The starting design was a 64-residue minibinder that sat against a DUF3757 domain-containing protein from Pseudomonas, mainly by laying its third helix across the target's strands. All structures and binding effects described here came from computational prediction rather than experiment.

Target sequence: MRKGSIGLVSAISLILSFSASAGPSWISLDETKDGLKWEAKPGSFEFSTNRNKVSVAVIAGRVVNSKTSDIALYKWYVSAADCSKKMGKLVSLGVDGEYQFDNDFMYGSGSVASSVAEFICAVADNNIKKAEGKSL

Starting design: MKVTDEQIDEFIAKVLERRPDLSAEDLKRRFSREKRRFERLAREKGGSYASTASFFIKLYMKYA

Predicted structure:
Amino acid sequence: MRKGSIGLVSAISLILSFSASAGPSWISLDETKDGLKWEAKPGSFEFSTNRNKVSVAVIAGRVVNSKTSDIALYKWYVSAADCSKKMGKLVSLGVDGEYQFDNDFMYGSGSVASSVAEFICAVADNNIKKAEGKSL
Amino acid sequence: MKVTDEQIDEFIAKVLERRPDLSAEDLKRRFSREKRRFERLAREKGGSYASTASFFIKLYMKYA
């Protein structure tokens, strides 16, 4: 019985109930064997434009170092054109919107950059289909 | 914070485990160039602009 244990299970059950109402977990995108994890914040997807008026798909994310507990926060974006081509640049911004770095990506390459970009572009495609096919 | 040559060599060894087709000499040249770029940005922008974490995260995203 999950709550039948005296003392410890009751405290854990209360914490779990509270946690169940706290909101969605971060979405795992990729990880390395030495403990770095790339994760997306649920609900953070947006379409936007960059300073050159290029349409971009953006998510908020983080890189967690599970050995040190360090966290680096980013916004990641891919242009709509690069999503259509399935290759291009994955851009990493700081939380202040300042450019930090970019990586080349290509679908199917197996790199972390490709895993992140493929996720962003998949979410973008799903949002476009929802907007176009809302009668479905 | 500074990126050491020992950290770069350790990372190269990890990359070569997964990509033995790559050249250690070529990787060292590329990563040393990136190290110099990060150090220059840190001096120019006040140190917090290009962190050591972002240096390795960029490389992980390409090579890991």
């Amino acid at each position: 019985m999950r709550k039948g244990s005296i003392g410890l299970v009751s405290a854990i059950s209360l914490i779990l109930s509270f946690s169940a109402s706290a909101g969605p977990s971060w979405i795992s995108l990729d990880e390395t064997k030495d403990g770095l994890k790339w994760e997306a914040k649920p609900g953070s997807f947006e379409f936007s434009t960059n300073r050159n008026k290029v349409s971009v798909a953006v998510i908020a994310g983080r890189v967690v170092n599970s050995k040190t507990s360090d966290i680096a926060l980013y916004k990641w974006y891919v242009s709509a054109a690069d999503c259509s081509k399935k290759m291009g640049k994955l851009v990493s911004l700081g939380v202040d919107g300042e450019y930090q770095f970019d990586n080349d990506f290509m679908y199917g390459s197996g790199s972390v950059a490709s895993s992140v970009a493929e996720f962003i572009c998949a979410v973008a495609d799903n949002n476009i289909k929802k907007a176009e096919g809302k009668s479905l | 914070m500074k990126v050491t040559d020992e950290q770069i060599d350790e990372f190269i060894a990890k990359v070569l485990e997964r990509r033995p087709d790559l050249s250690a000499e070529d990787l060292k040249r590329r990563f040393s160039r990136e190290k110099r770029r990060f150090e220059r940005l840190a001096r120019e922008k006040g140190g917090s602009y290009a962190s050591t974490a972002s240096f390795f995260i960029k490389l992980y995203m390409k090579y890991a």

Along that helix, the binder's S54, I57, K58 and M61 gathered around target F101, while Y60 lay against target T32, D34, L36 and W38. Outside it, the binder's K14 formed a salt bridge with target D34, and Y49, in a loop, hydrogen-bonded to the backbone of target Y99. Each step made one substitution in the current lead, the best design up to that point.

The first step evaluated S54L, and the resulting binder was predicted to be far looser than the starting design. The serine, in helix 3, had hydrogen-bonded to target Y74 and rested against F101. Leucine is bulkier and has no hydroxyl, so crowding or the missing bond may have been responsible, but the variant had no reliable docked position in which to check.

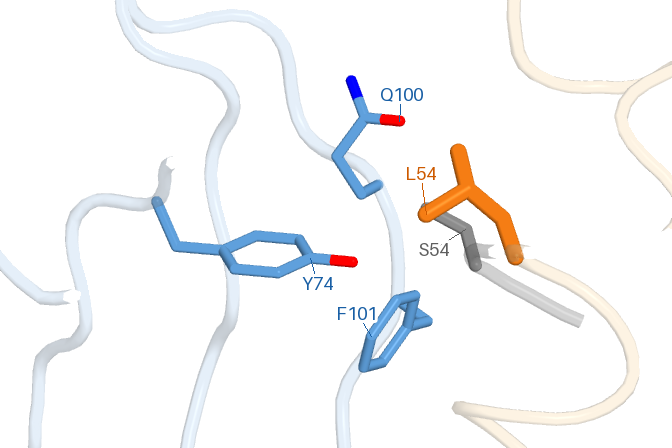
S54L beside target Y74, Q100 and F101, with the old side chain in gray, the new one in orange and target residues in blue. Dashes in these pictures mark polar contacts in a single prediction; a bond that most other predictions lack is treated as absent in the text.

For K14M, the binding outlook was likely negative. Methionine kept a long, flexible side chain in helix 1 but removed the charge that had paired with target D34. The variant could not be placed with confidence, which suggested that this design relied on having a positive partner for that aspartate.

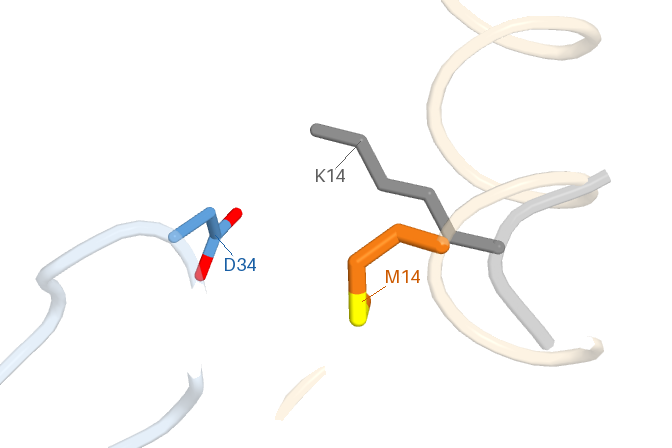
K14M with target D34.

I57A was predicted to destabilize the complex severely. The isoleucine reached from helix 3 onto a hydrophobic patch of target V63, Y74 and F101. No dependable binding arrangement emerged with alanine, whose methyl group was probably too small to cover the patch.

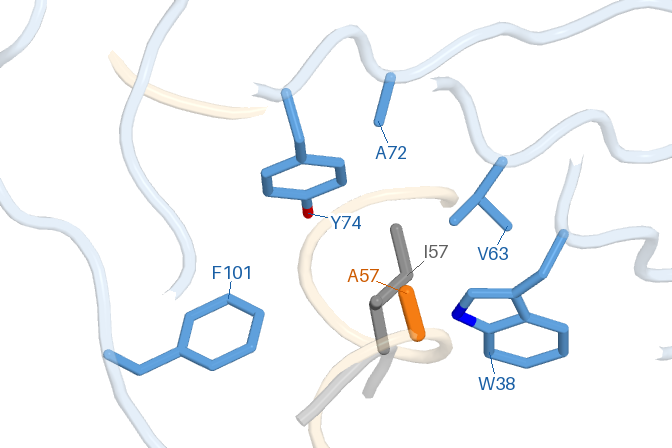
I57A among target W38, V63, A72, Y74 and F101.

With I57V, the predicted outcome was a large loss of affinity. Valine keeps the branching of isoleucine and is only one carbon smaller, yet its placement on the target was also uncertain. The fit against target V63, Y74 and F101 seemed to need isoleucine's full reach.

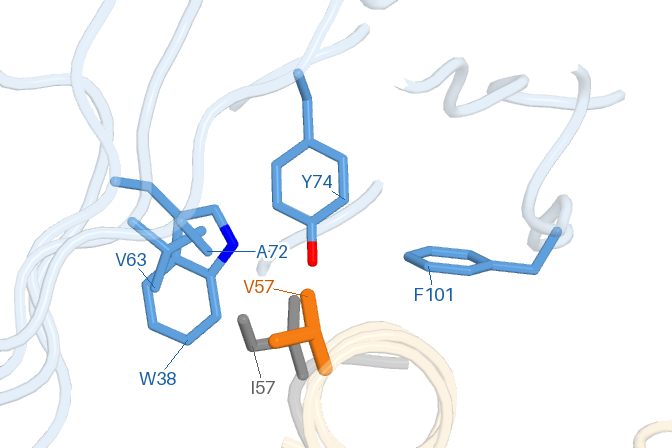
I57V with target W38, V63, A72, Y74 and F101 around it.

When K58R was evaluated, the binder was modelled as far looser than the current lead. The lysine, in helix 3, lay against target F101 and was linked to N103 by a backbone hydrogen bond. Arginine preserved the charge but gave no trustworthy complex, perhaps because its broad guanidinium group fitted the space poorly.

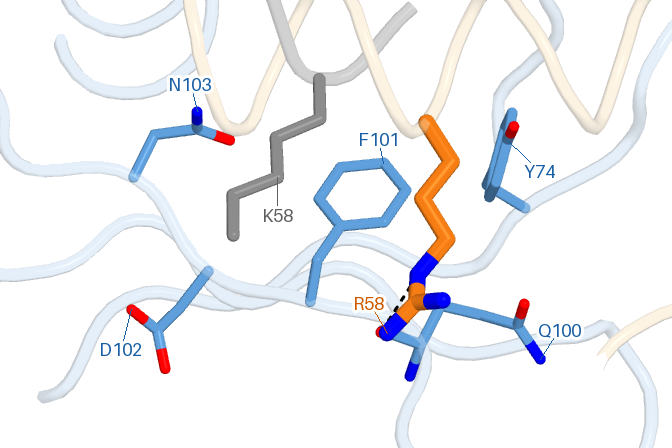
K58R near target Y74, Q100, F101, D102 and N103.

The binding outlook for K58E was likely to be strongly negative. Glutamate reversed the charge and shortened the chain that had rested on target F101, and the docking was again unresolved. Since arginine had fared badly too, charge alone could not explain this position, and lysine's long, slender shape probably mattered.

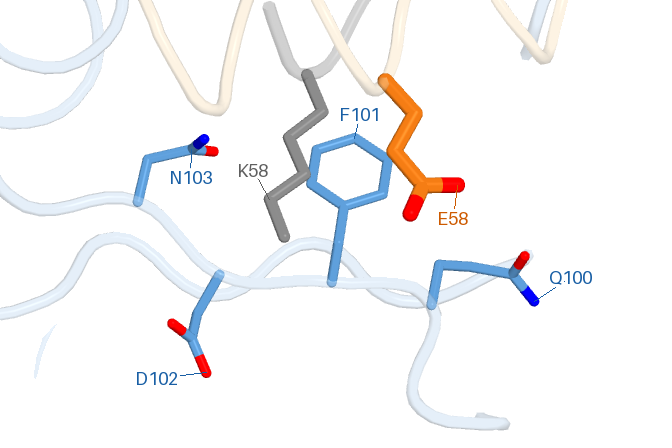
K58E alongside target Q100, F101, D102 and N103.

Y60K was predicted to stabilize the complex greatly, and it became the current lead. The tyrosine had spread over target T32, D34, L36 and W38 and hydrogen-bonded to D34. Lysine kept the packing against L36 and formed a salt bridge with D34. Nearby, the binder's M61 gained a main-chain hydrogen bond with target V112 and its A64 settled against target T32, while K14 lost its salt bridge and S54 left target F101. Lysine apparently took over the pairing with D34 from within the main binding helix, and removing the ring may have let that helix seat better.

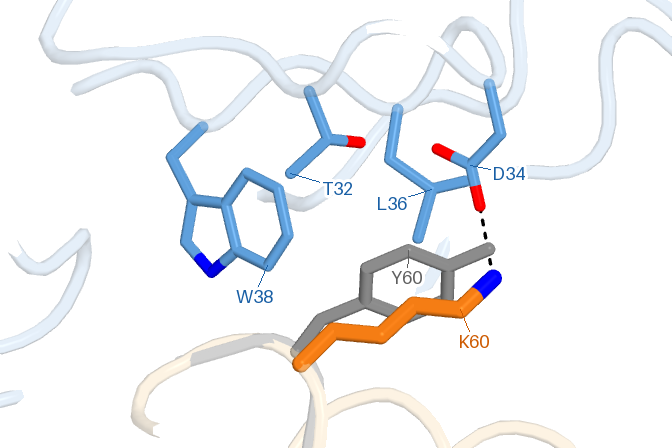
Y60K facing target T32, D34, L36 and W38.

For A64D, the predicted outcome was a loss of affinity against the new lead. Like alanine, aspartate at the binder's C-terminus touched target T32, but it also brought a negative charge close to target D34. Repulsion between them was the likely cost.

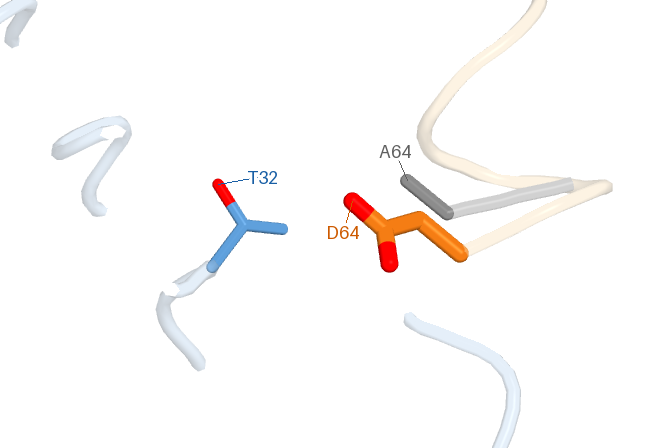
A64D next to target T32.

The next step evaluated F38R, which gave a looser predicted binder than the current lead. The phenylalanine, in helix 2, had packed against target F101, whereas arginine only grazed Q100 and F101. The binder's Y49 also lost contact with target E98, and S54 lost its hydrogen bond to target Y74. A charged side chain seemed a poor replacement beside an aromatic ring, though the damage may have come from the wider rearrangement.

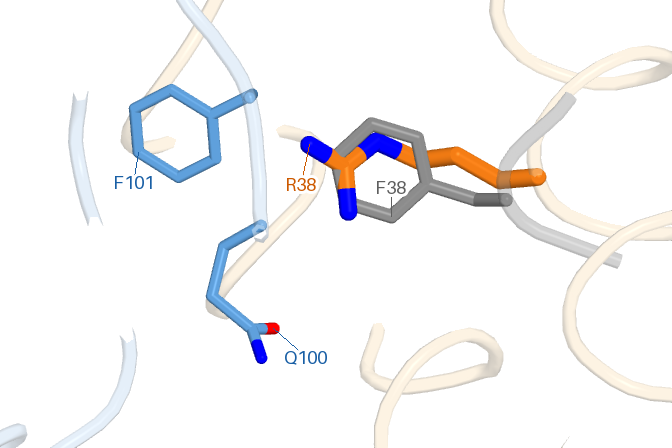
F38R by target Q100 and F101.

K45E had a likely binding outlook that was sharply negative. The lysine, in helix 2, had formed a salt bridge with target E98, and glutamate put a like charge there instead. The binder's Y49 came away from E98, although S54 regained contact with target F101. Turning attraction into repulsion at this acidic loop plausibly accounted for the result.

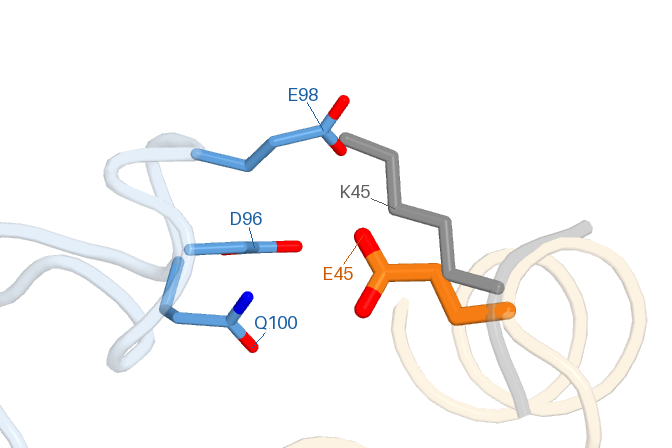
K45E with target D96, E98 and Q100, the old binder being laid onto the new pose.

A50Y was computed to stabilize the complex and was carried forward with Y60K. Alanine, in the loop before helix 3, had made no lasting contact. Tyrosine packed against target Q100 and hydrogen-bonded to the backbone of Y99 and Q100, and the neighbouring binder residue Y49 gained contact with target G94. A large side chain with a polar tip appeared to anchor the loop. The predicted gain came even though the binder's F38 left target F101 and S54 lost its bond to target Y74, so neither contact was indispensable here.

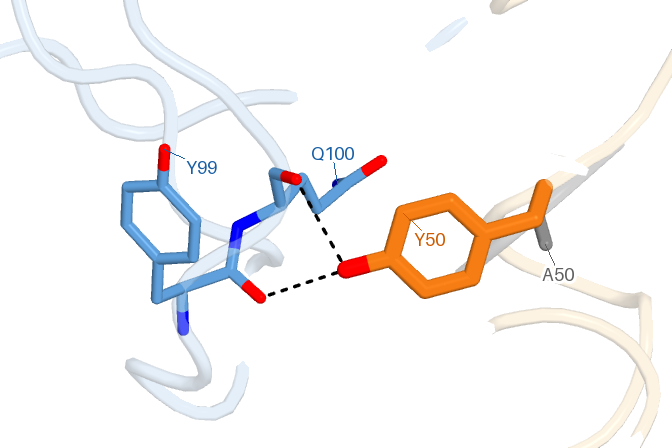
A50Y against target Y99 and Q100.

The predicted outcome of A64P was a steep drop in affinity. Alanine had rested on target T32, but the proline variant could not be docked reliably. Proline restricts the backbone and lacks an amide hydrogen, so it may have distorted the end of helix 3, close to where M61 bonded to the target's main chain.

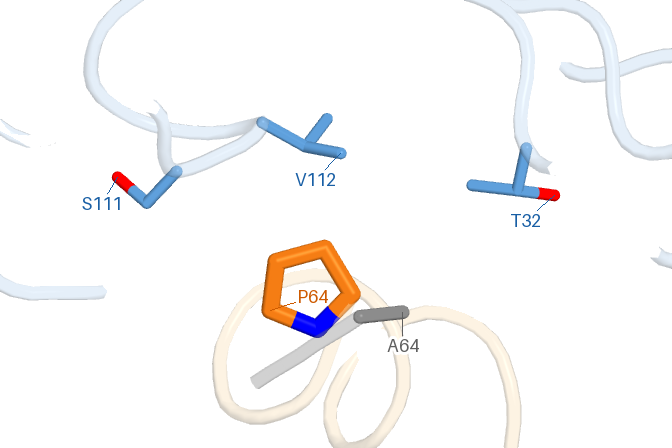
A64P near target T32, S111 and V112.

Evaluating Y50D gave a binder expected to be looser than the current lead. Aspartate kept none of tyrosine's contacts with target Y99 and Q100 and found no steady partner. The binder's Y49 also lost its packing on target G94 and D96 and its hydrogen bond to D96, while F38 and S54 returned to target F101. Like alanine, aspartate was probably too short to anchor the loop, and its charge was unlikely to suit this acidic region.

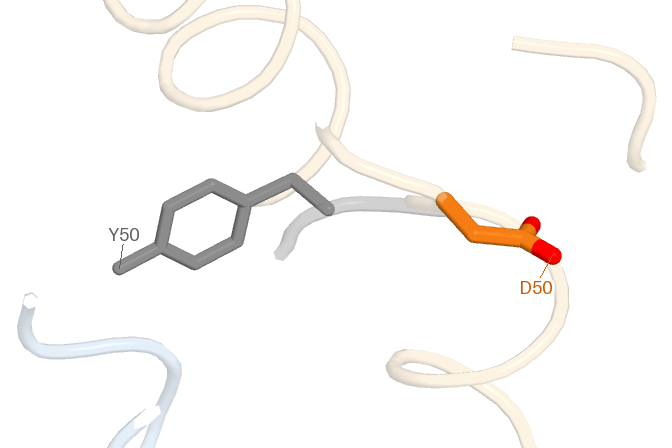
Y50D, with the old binder laid onto the new pose and no target residue close enough to be drawn.

I57V was tried again, now alongside K60 and Y50, and its binding outlook was likely negative. This time valine held a defined position and touched target V63 and Y74, just as isoleucine did, while the binder's K60 added packing against target D34. The contacts did not explain the decline, though the smaller side chain may have filled the patch less snugly. The penalty was milder than in the starting design, perhaps because the rest of the interface gave more support.

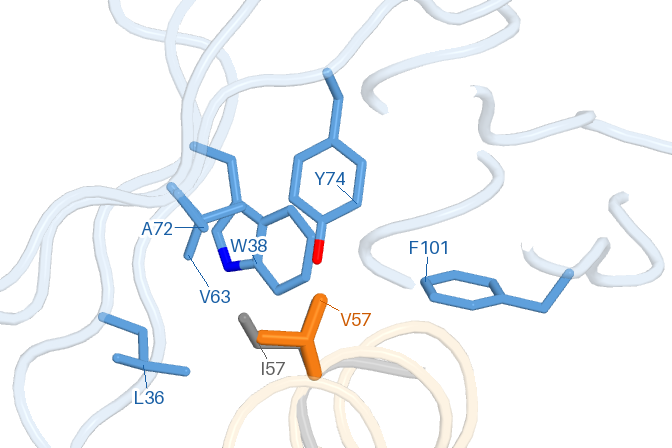
I57V among target L36, W38, V63, A72, Y74 and F101.

K62T was predicted to stabilize the complex and joined the current lead. The lysine, near the end of helix 3, had only brushed target N103, D104 and S111. Threonine hydrogen-bonded to N103, and the binder's R37 gained a hydrogen bond to the backbone of target Q100. A short polar side chain, with less freedom to lose on binding, seemed better matched to the nearby asparagine.

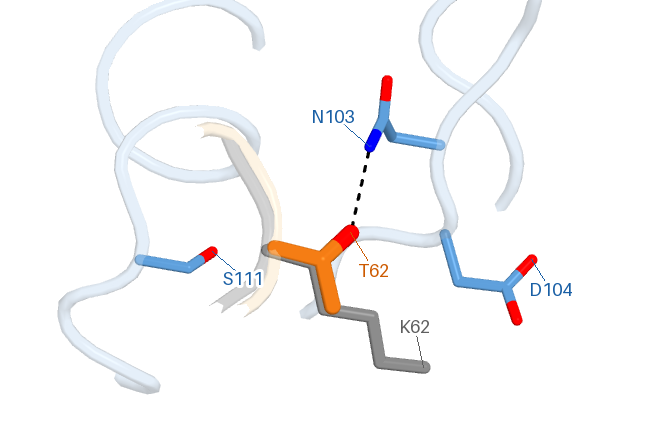
K62T beside target N103, D104 and S111.

For M61Q, the prediction was essentially no change in affinity, and the lead kept its methionine. That residue, in helix 3, packed against target W38, F101 and V112 and made main-chain hydrogen bonds with V112 and A113. Glutamine retained the W38 packing and the A113 bond, lost the other contacts, and added hydrogen bonds to target W38 and N103. With a side chain of similar length and flexibility, the polar gains apparently balanced the losses.

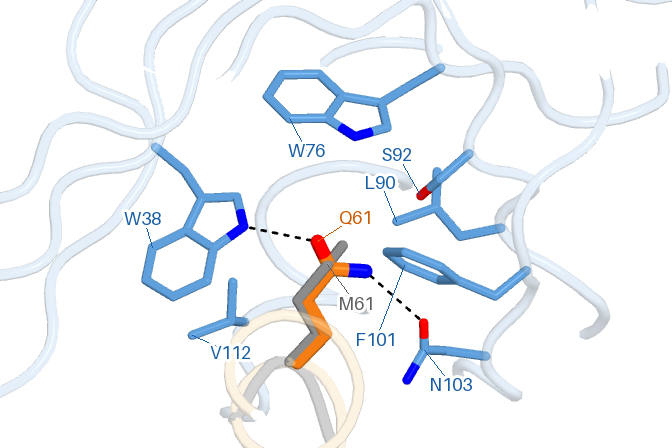
M61Q surrounded by target W38, W76, L90, S92, F101, N103 and V112.

When A64R was evaluated, the binder was modelled as about as tight as the current lead, so it was not adopted. Alanine by then made only glancing contact with target T32. Arginine formed a salt bridge with target D30, hydrogen-bonded to the backbone of E31 and G110, and packed against V112. These additions brought no clear predicted benefit, possibly because ordering a flexible terminal residue and stripping its water cost as much as they returned.

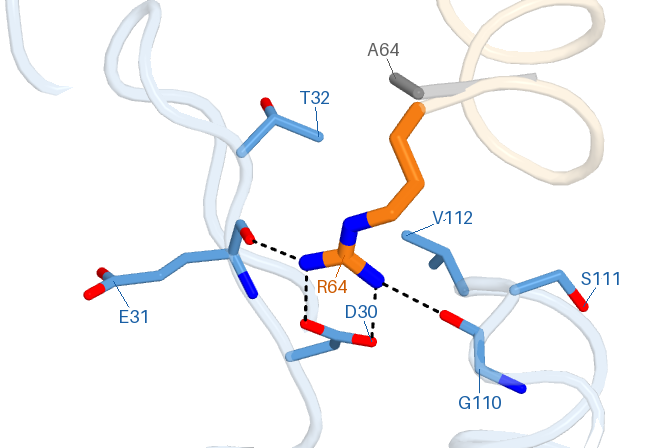
A64R with target D30, E31, T32, G110, S111 and V112.

The binding outlook for M61H was likely to be heavily negative. Histidine kept methionine's main-chain bonds and its packing on target W38 and F101. It exchanged side-chain contact with target V112 for N103 and A113 and added a hydrogen bond to W38. The contacts gave no clear reason for so large a decline. Because glutamine had been tolerated, the rigid ring was a more plausible cause than polarity alone.

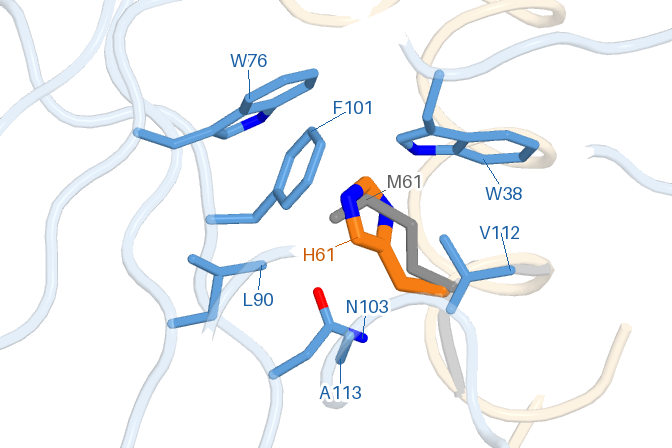
M61H amid target W38, W76, L90, F101, N103, V112 and A113.

The best design overall carried Y60K, A50Y and K62T. It was predicted to bind far better than the starting design, with a confidently modelled interface.

Final design: MKVTDEQIDEFIAKVLERRPDLSAEDLKRRFSREKRRFERLAREKGGSYYSTASFFIKLKMTYA

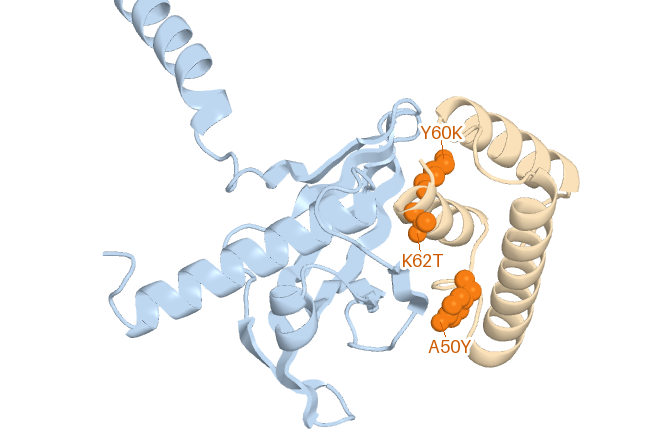
The whole final complex, with the target in pale blue, the binder in pale orange and side chains that differ from the start as orange spheres.

Taken together, the predictions favored a binder whose third helix fitted closely over the target's hydrophobic strands. They preferred isoleucine at binder position 57 against target V63 and Y74, lysine at 58 along target F101, and a flexible, unbranched methionine or glutamine at 61 against target W38. Around that core, they favored lysines at 60 and 45 to pair with target D34 and E98, tyrosine at 50 to reach the target's Y99–Q100 backbone, and a short polar threonine at 62 for target N103. The binder's Y49 and R37 also held the target's G94–Q100 stretch, though neither was varied.

The predictions disfavored acidic residues at binder positions 45, 50, 58 and 64, smaller side chains at 57, arginine at 38 or 58, histidine at 61 and proline at 64. In the starting design, they also disfavored leucine at 54 and removing the charge at 14 while it was paired with target D34. Extra contacts at the binder's C-terminus were not enough to improve predicted binding.